# Editing a minibinder against a Choice-of-anchor D domain-containing protein

The target is a Choice-of-anchor D domain-containing protein from Collybiopsis luxurians FD-317 M1, or possibly one domain of it.

Target sequence: MSAGNVSQLVVSNHGSFDASMWLIVGPGAAYALNPVIEAGNINVTFDLTTVRALNNGDQFTVRAVSGQGIQANNTTVLTFTRNSTDNARYSVTGIAVAPGISFQGIHPI

Starting minibinder: MNKYFDEDDVLDFDKFQEDEYASGKLSPRKEKIVVKILFLRAKNRGKGKWSDEDREEFERLKEELQ

All structures and binding outcomes here come from predictions of the complex, not from measurement.

## R45Y

With R45Y, the design is expected to bind about as well as before. The edit trades a positive arginine in a binder loop for an aromatic tyrosine. Neither version can be placed reliably on the target, so there are no contacts to compare. The starting sequence remains the working design.

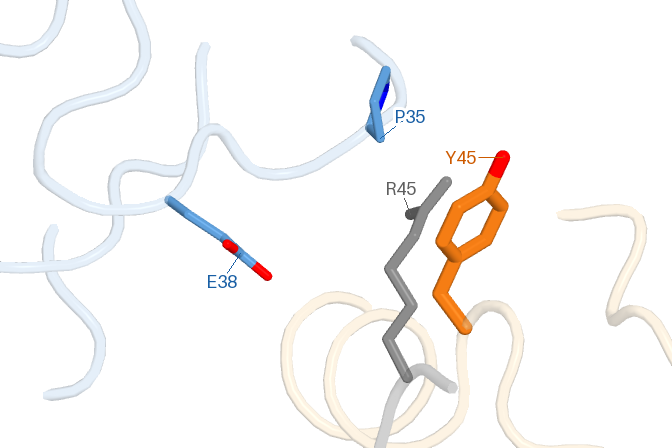
R45Y near target P35 and E38, with the old side chain in gray, the new one in orange and target residues in blue. Each close-up shows one of several predicted models, with close polar atoms joined by dashes; the text follows the consensus of the predictions, so the two can differ.

## F39W

F39W is expected to make a weaker binder. It enlarges an aromatic side chain in the binder's second helix, but the binding arrangement is uncertain both before and after, leaving the loss unexplained. F39 stays.

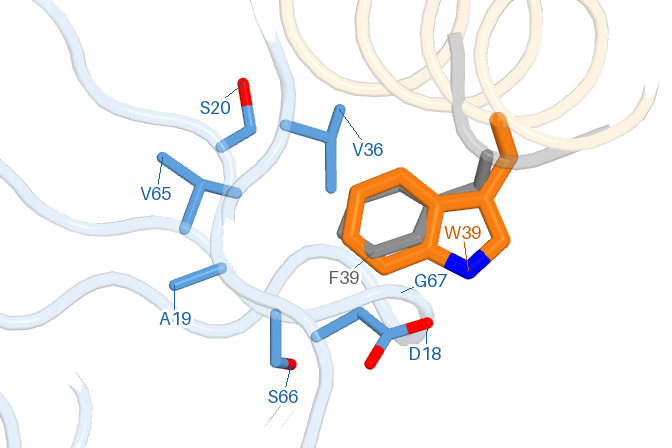
F39W with target D18, A19, S20, V36 and V65 to G67.

## Q17N/E20Q

The Q17N/E20Q variant is expected to be a stronger binder, and it becomes the working design. Both edits lie in the first helix, and the binder now takes up a well-defined position. Its N17 rests against target Y31 and hydrogen bonds to the backbone of target A32, while its Q20 just grazes target G28 and A30.

The shorter amide at position 17 may sit at a good distance to meet that backbone, and removing the negative charge at 20 may suit a nonpolar patch. Because the edits come together, neither can take the credit alone.

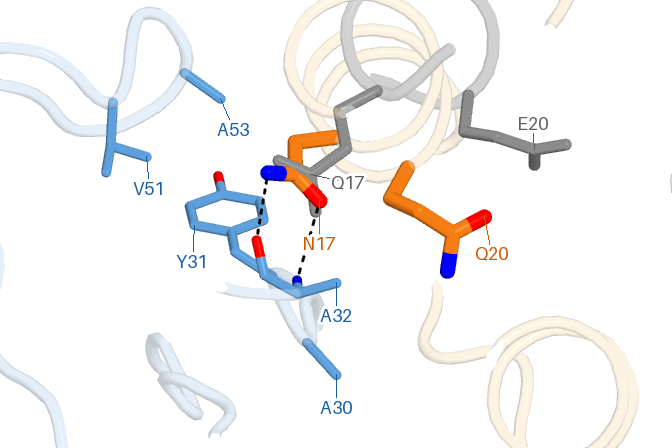
Q17N/E20Q beside target A30, Y31, A32, V51 and A53.

## E18D/F39K

A much weaker binder is expected from E18D/F39K, so it is dropped. In the working design, E18 on the first helix lies against target R52 and A53 and forms a salt bridge with the arginine. Binder F39 covers target D18, A19, S20, S66 and G67. The variant has no dependable placement.

Aspartate keeps the charge at 18 but may lack the reach. Lysine at 39 could in principle pair with target D18, yet it gives up a broad, flat ring. Either edit could be responsible.

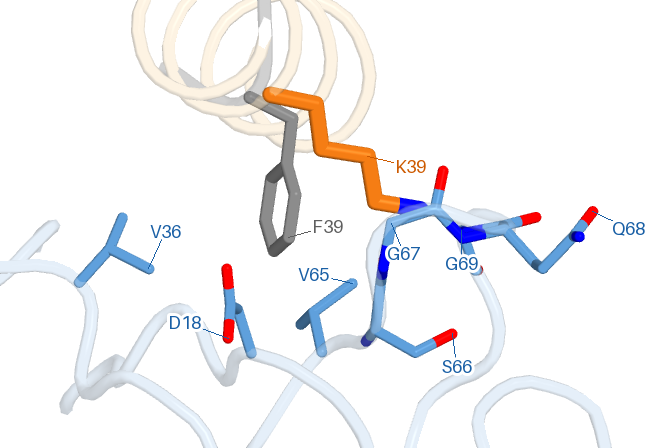
F39K, with the variant overlaid on the earlier design's pose, near target D18, V36 and V65 to G69.

## Q20H/E31R

Combining Q20H with E31R is expected to weaken binding greatly, and neither edit is kept. Binder Q20 only brushes the target, but E31, on the second helix, lies against target W22 and makes a salt bridge with target R63. After the edits, the prediction no longer settles on an arrangement.

Charge reversal is the likelier cause, since it would put one arginine opposite another, although the histidine may contribute.

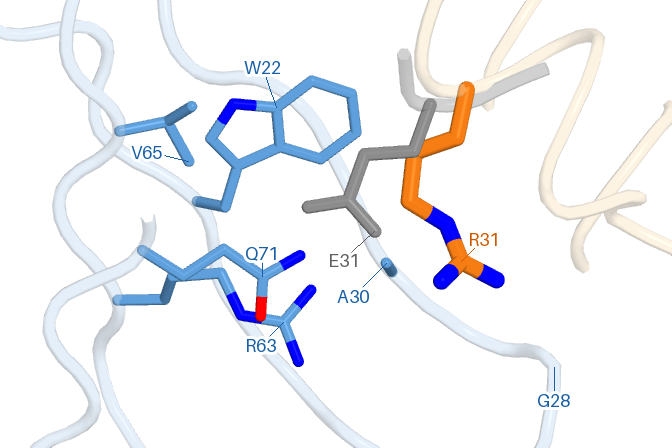
E31R with target W22, A30, R63, V65 and Q71.

## V35F

V35F is expected to be a far weaker binder. The valine, on the second helix, fits against W22 and V65 on the target's strands, and with phenylalanine the binder's position becomes uncertain. Both side chains are hydrophobic, so size is the probable problem: a ring in a space suited to valine could push the helix away. The working design keeps V35.

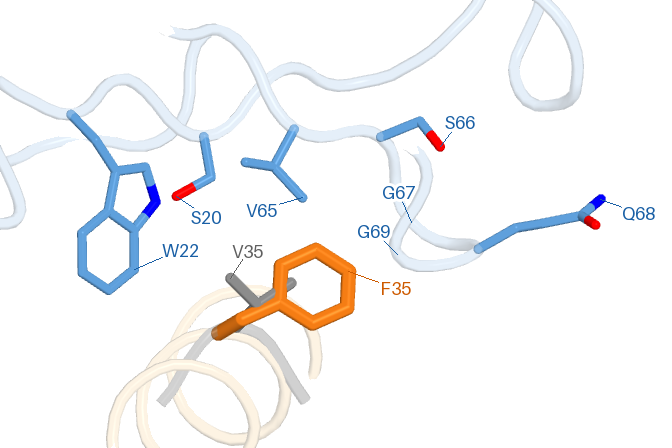
V35F beside target S20, W22 and V65 to G69.

## D14W

Introducing D14W gives what is expected to be a much weaker binder. D14, on the first helix, leans on target R52 and accepts a hydrogen bond from its backbone. With tryptophan, no reliable complex emerges. The bulky indole cannot accept that bond as a carboxylate does, and it offers no negative charge to the arginine, which may explain the loss. The edit is discarded.

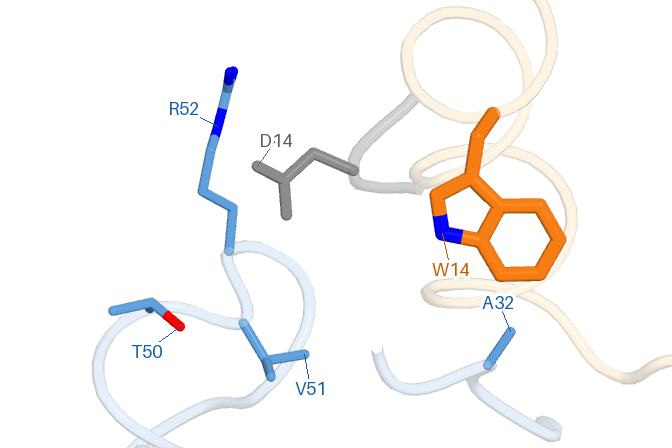
D14W superimposed on the earlier design's pose, with target A32, T50, V51 and R52.

## D14L/N17S

For D14L/N17S, the expectation is a far weaker binder, and the working design is unchanged. The original residues hydrogen bond to the target backbone, D14 at R52 and N17 at A32, whereas the variant cannot be placed with confidence.

Leucine's side chain cannot hydrogen bond, and serine may be too short to replace asparagine or to cover target Y31. Their separate effects are unknown.

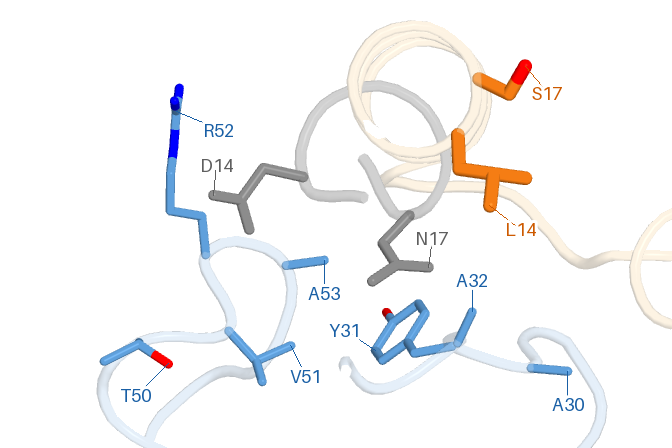
D14L/N17S laid onto the earlier design's pose, near target A30 to A32 and T50 to A53.

## D14K

D14K is expected to bind much more weakly and is set aside. The aspartate's hold on target R52 gives way to an ill-defined complex. Lysine could repel the arginine, but repulsion would not explain the variants with neutral tryptophan or leucine. What they share is the loss of a small, negative hydrogen bond acceptor, which suggests that this is what the site favors.

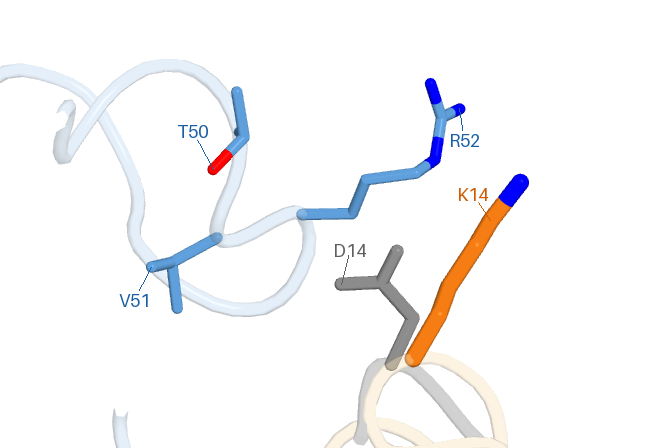
D14K next to target T50, V51 and R52.

## N17K/V35T

Together, N17K and V35T are expected to yield a much weaker binder, so neither carries forward. Beforehand, binder N17 meets target Y31 and A32, and binder V35 meets target W22 and V65. Afterward, the placement is unreliable.

Lysine lacks asparagine's compact amide. Threonine has nearly the shape of valine but would bring a hydroxyl into a hydrophobic contact. Both are plausible costs.

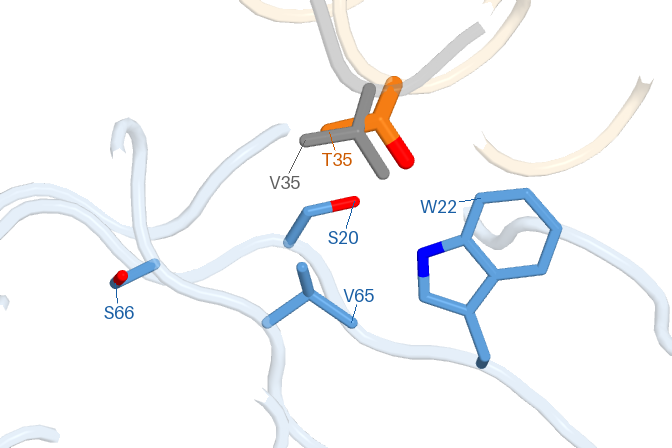
V35T with target S20, W22, V65 and S66.

## E31S

The E31S variant is expected to be a far weaker binder. Glutamate reaches along target W22 to pair with target R63, and with serine the binder has no settled position. No positive charge is introduced here, so simply losing the long acidic side chain appears to be enough to undo the fit. E31 is retained.

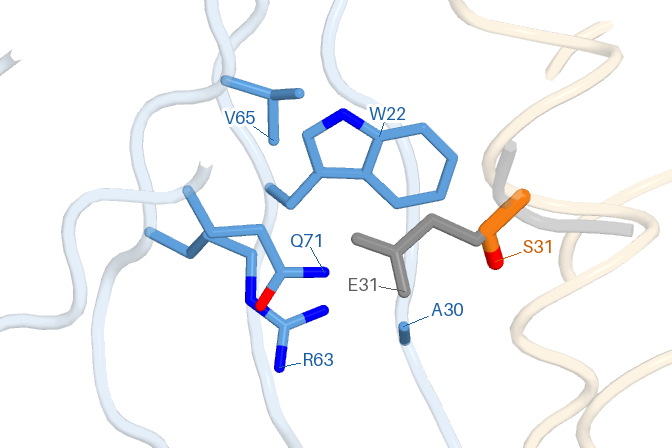
E31S near target W22, A30, R63, V65 and Q71.

## F16E

Expected binding is sharply weaker with F16E, which is not adopted. F16 extends from the first helix to rest on target W22, the same tryptophan that the second helix engages. The glutamate version gives no trustworthy arrangement. It probably suffers from exchanging an aromatic contact for a charge that is costly to remove from water.

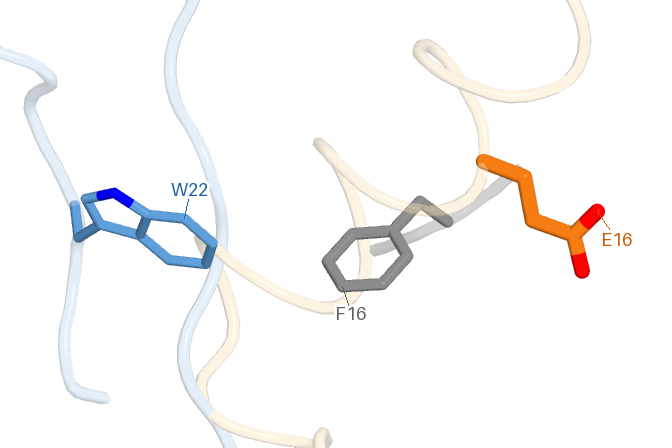
F16E overlaid on the earlier design's pose, beside target W22.

## E31I/R45Y

E31I/R45Y is expected to be a much weaker binder and is left behind. It removes the salt bridges from binder E31 to target R63 and from binder R45 to target E38, and the complex becomes uncertain.

Isoleucine might still touch target W22, but it cannot pair with a charge. Given E31S, losing the glutamate could account for the result. R45Y made little difference earlier, but that was in a design with no defined interface, so it may not be harmless here.

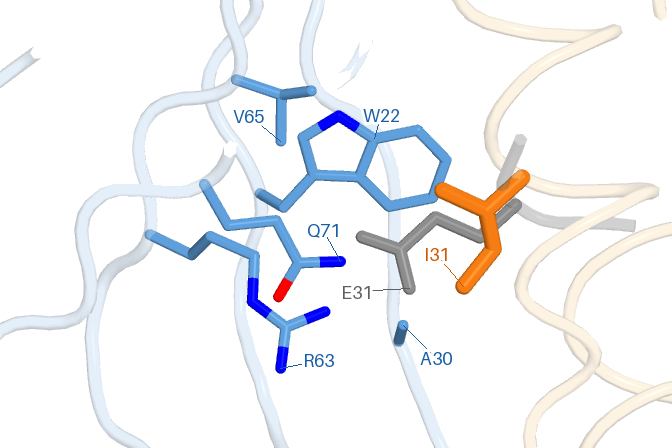
E31I among target W22, A30, R63, V65 and Q71.

## K32R

K32R is expected to leave binding about the same. Although it directly follows E31 on the second helix, neither the lysine nor the arginine keeps a consistent contact with the target. The charge is also preserved, so little change is unsurprising. The working design keeps K32.

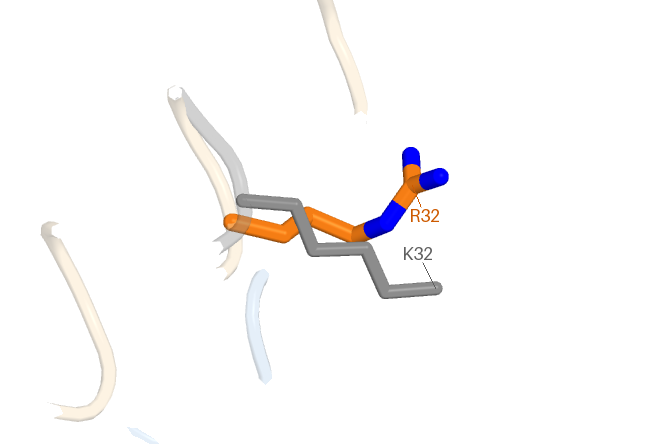
K32R, with no target residue close enough to be drawn.

## L11F

With L11F, the design is expected to be a stronger binder, and the edit joins the working design. Position 11 lies in a loop just before the first helix, where neither leucine nor phenylalanine steadily touches the target. The contacts therefore do not explain the gain, though the ring might help to support the binder's own fold.

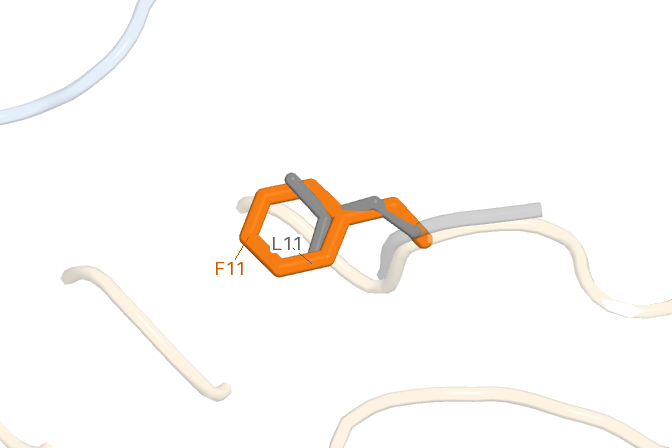
L11F, with no target residue near enough to appear.

## K15T

A far weaker binder is expected from K15T, so K15 stays. This first-helix lysine only skims target R52, yet with threonine the binder loses its defined placement. So light a contact hardly explains so large a loss. One possibility is that threonine, which branches close to the backbone and is less favorable in helices, disturbs neighboring binder residues D14 and F16.

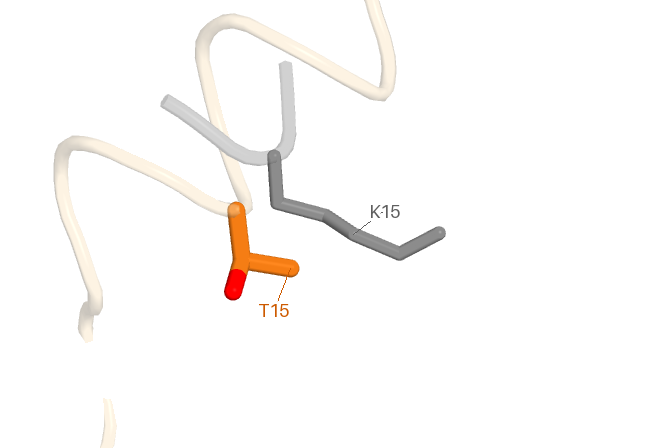
K15T, with no target residue in drawing range.

## F13Q/F39L

The F13Q/F39L variant is expected to be a much weaker binder and is rejected, although it keeps a defined position. On the first helix, F13 lies across target A32, L33 and N34. Q13 still meets L33 and N34 and adds a hydrogen bond to N34, but loses A32.

On the second helix, F39 spans target D18, A19, S20, V36, S66 and G67, of which L39 reaches only D18, V36 and G67. Elsewhere, binder E18 loses touch with target A53. The new hydrogen bond apparently cannot make up for the reduced packing, though the blame cannot be divided between the edits.

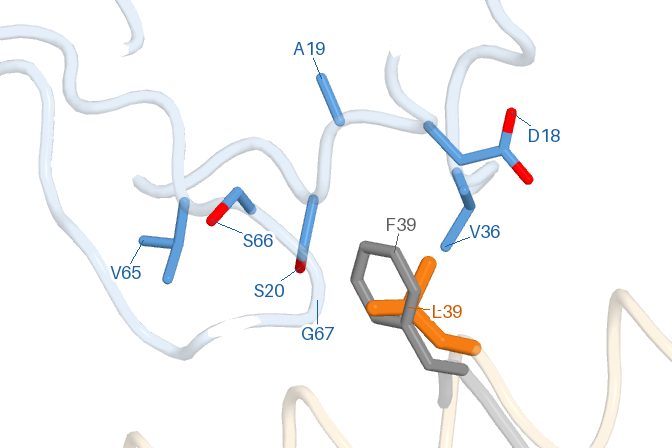
F39L with target D18, A19, S20, V36 and V65 to G67.

## Y21A

Y21A is expected to be a much stronger binder, and it becomes the working design. Position 21, toward the end of the first helix, rests against target Y31 both as tyrosine and as alanine. The partner is the same, so the contacts alone do not explain the gain. A methyl group may let the helix settle more comfortably against the target's ring than a bulky tyrosine does.

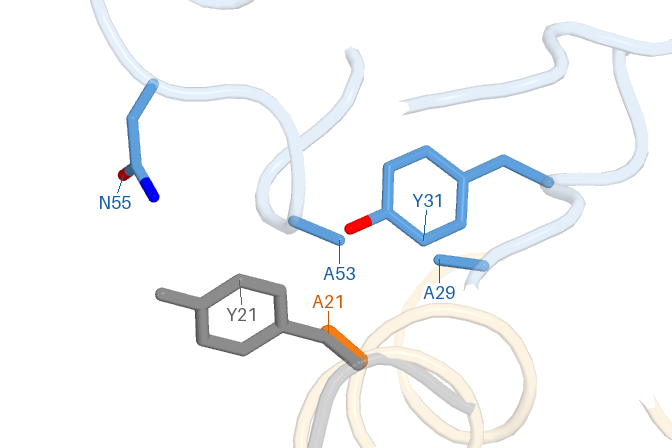
Y21A near target A29, Y31, A53 and N55.

## The final design: L11F/Q17N/E20Q/Y21A

The best design overall carries L11F/Q17N/E20Q/Y21A. It is expected to be a far stronger binder than the starting sequence, and its interface is predicted with confidence.

Final sequence: MNKYFDEDDVFDFDKFNEDQAASGKLSPRKEKIVVKILFLRAKNRGKGKWSDEDREEFERLKEELQ

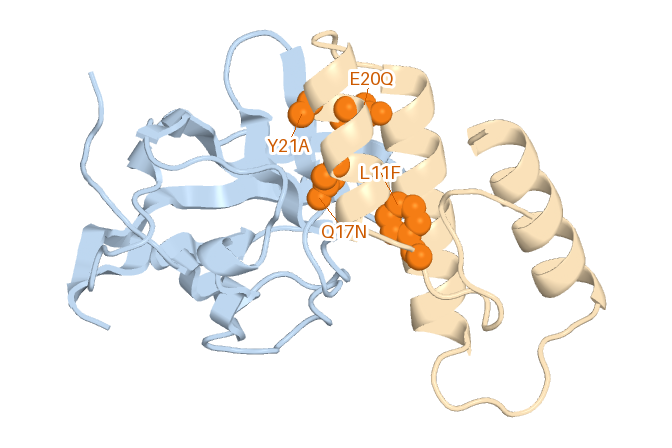
The whole final complex, with the target in pale blue, the binder in pale orange and the L11F/Q17N/E20Q/Y21A side chains as orange spheres.

## What this target wants from a binder

The predictions favor hydrophobic cover for target W22, supplied by an aromatic ring at binder position 16 and compact valines at 34 and 35. They also favor keeping phenylalanine at 13, against the target's A32 to N34 loop, and at 39, over the patch around target A19, V36 and G67.

The favored polar contacts are specific. Acidic binder residues D14 and E18 both form salt bridges with target R52 in the final model, and binder E31 pairs with target R63. Binder D14 and N17 use short polar side chains to hydrogen bond to the target backbone. In the loop between the helices, binder K25 makes a backbone-to-backbone hydrogen bond with target G28, and binder L26 covers target G28 to A30, though neither was edited.

Facing target Y31, a small alanine at binder position 21 is strongly preferred to tyrosine. Phenylalanine at 11 and lysine at 15 are also favored, despite little or no direct contact.

The predictions argue against removing the acids that face the target's arginines, putting a charge at 16, crowding 35 with a ring, or giving up the aromatic coverage of 13 and 39 together.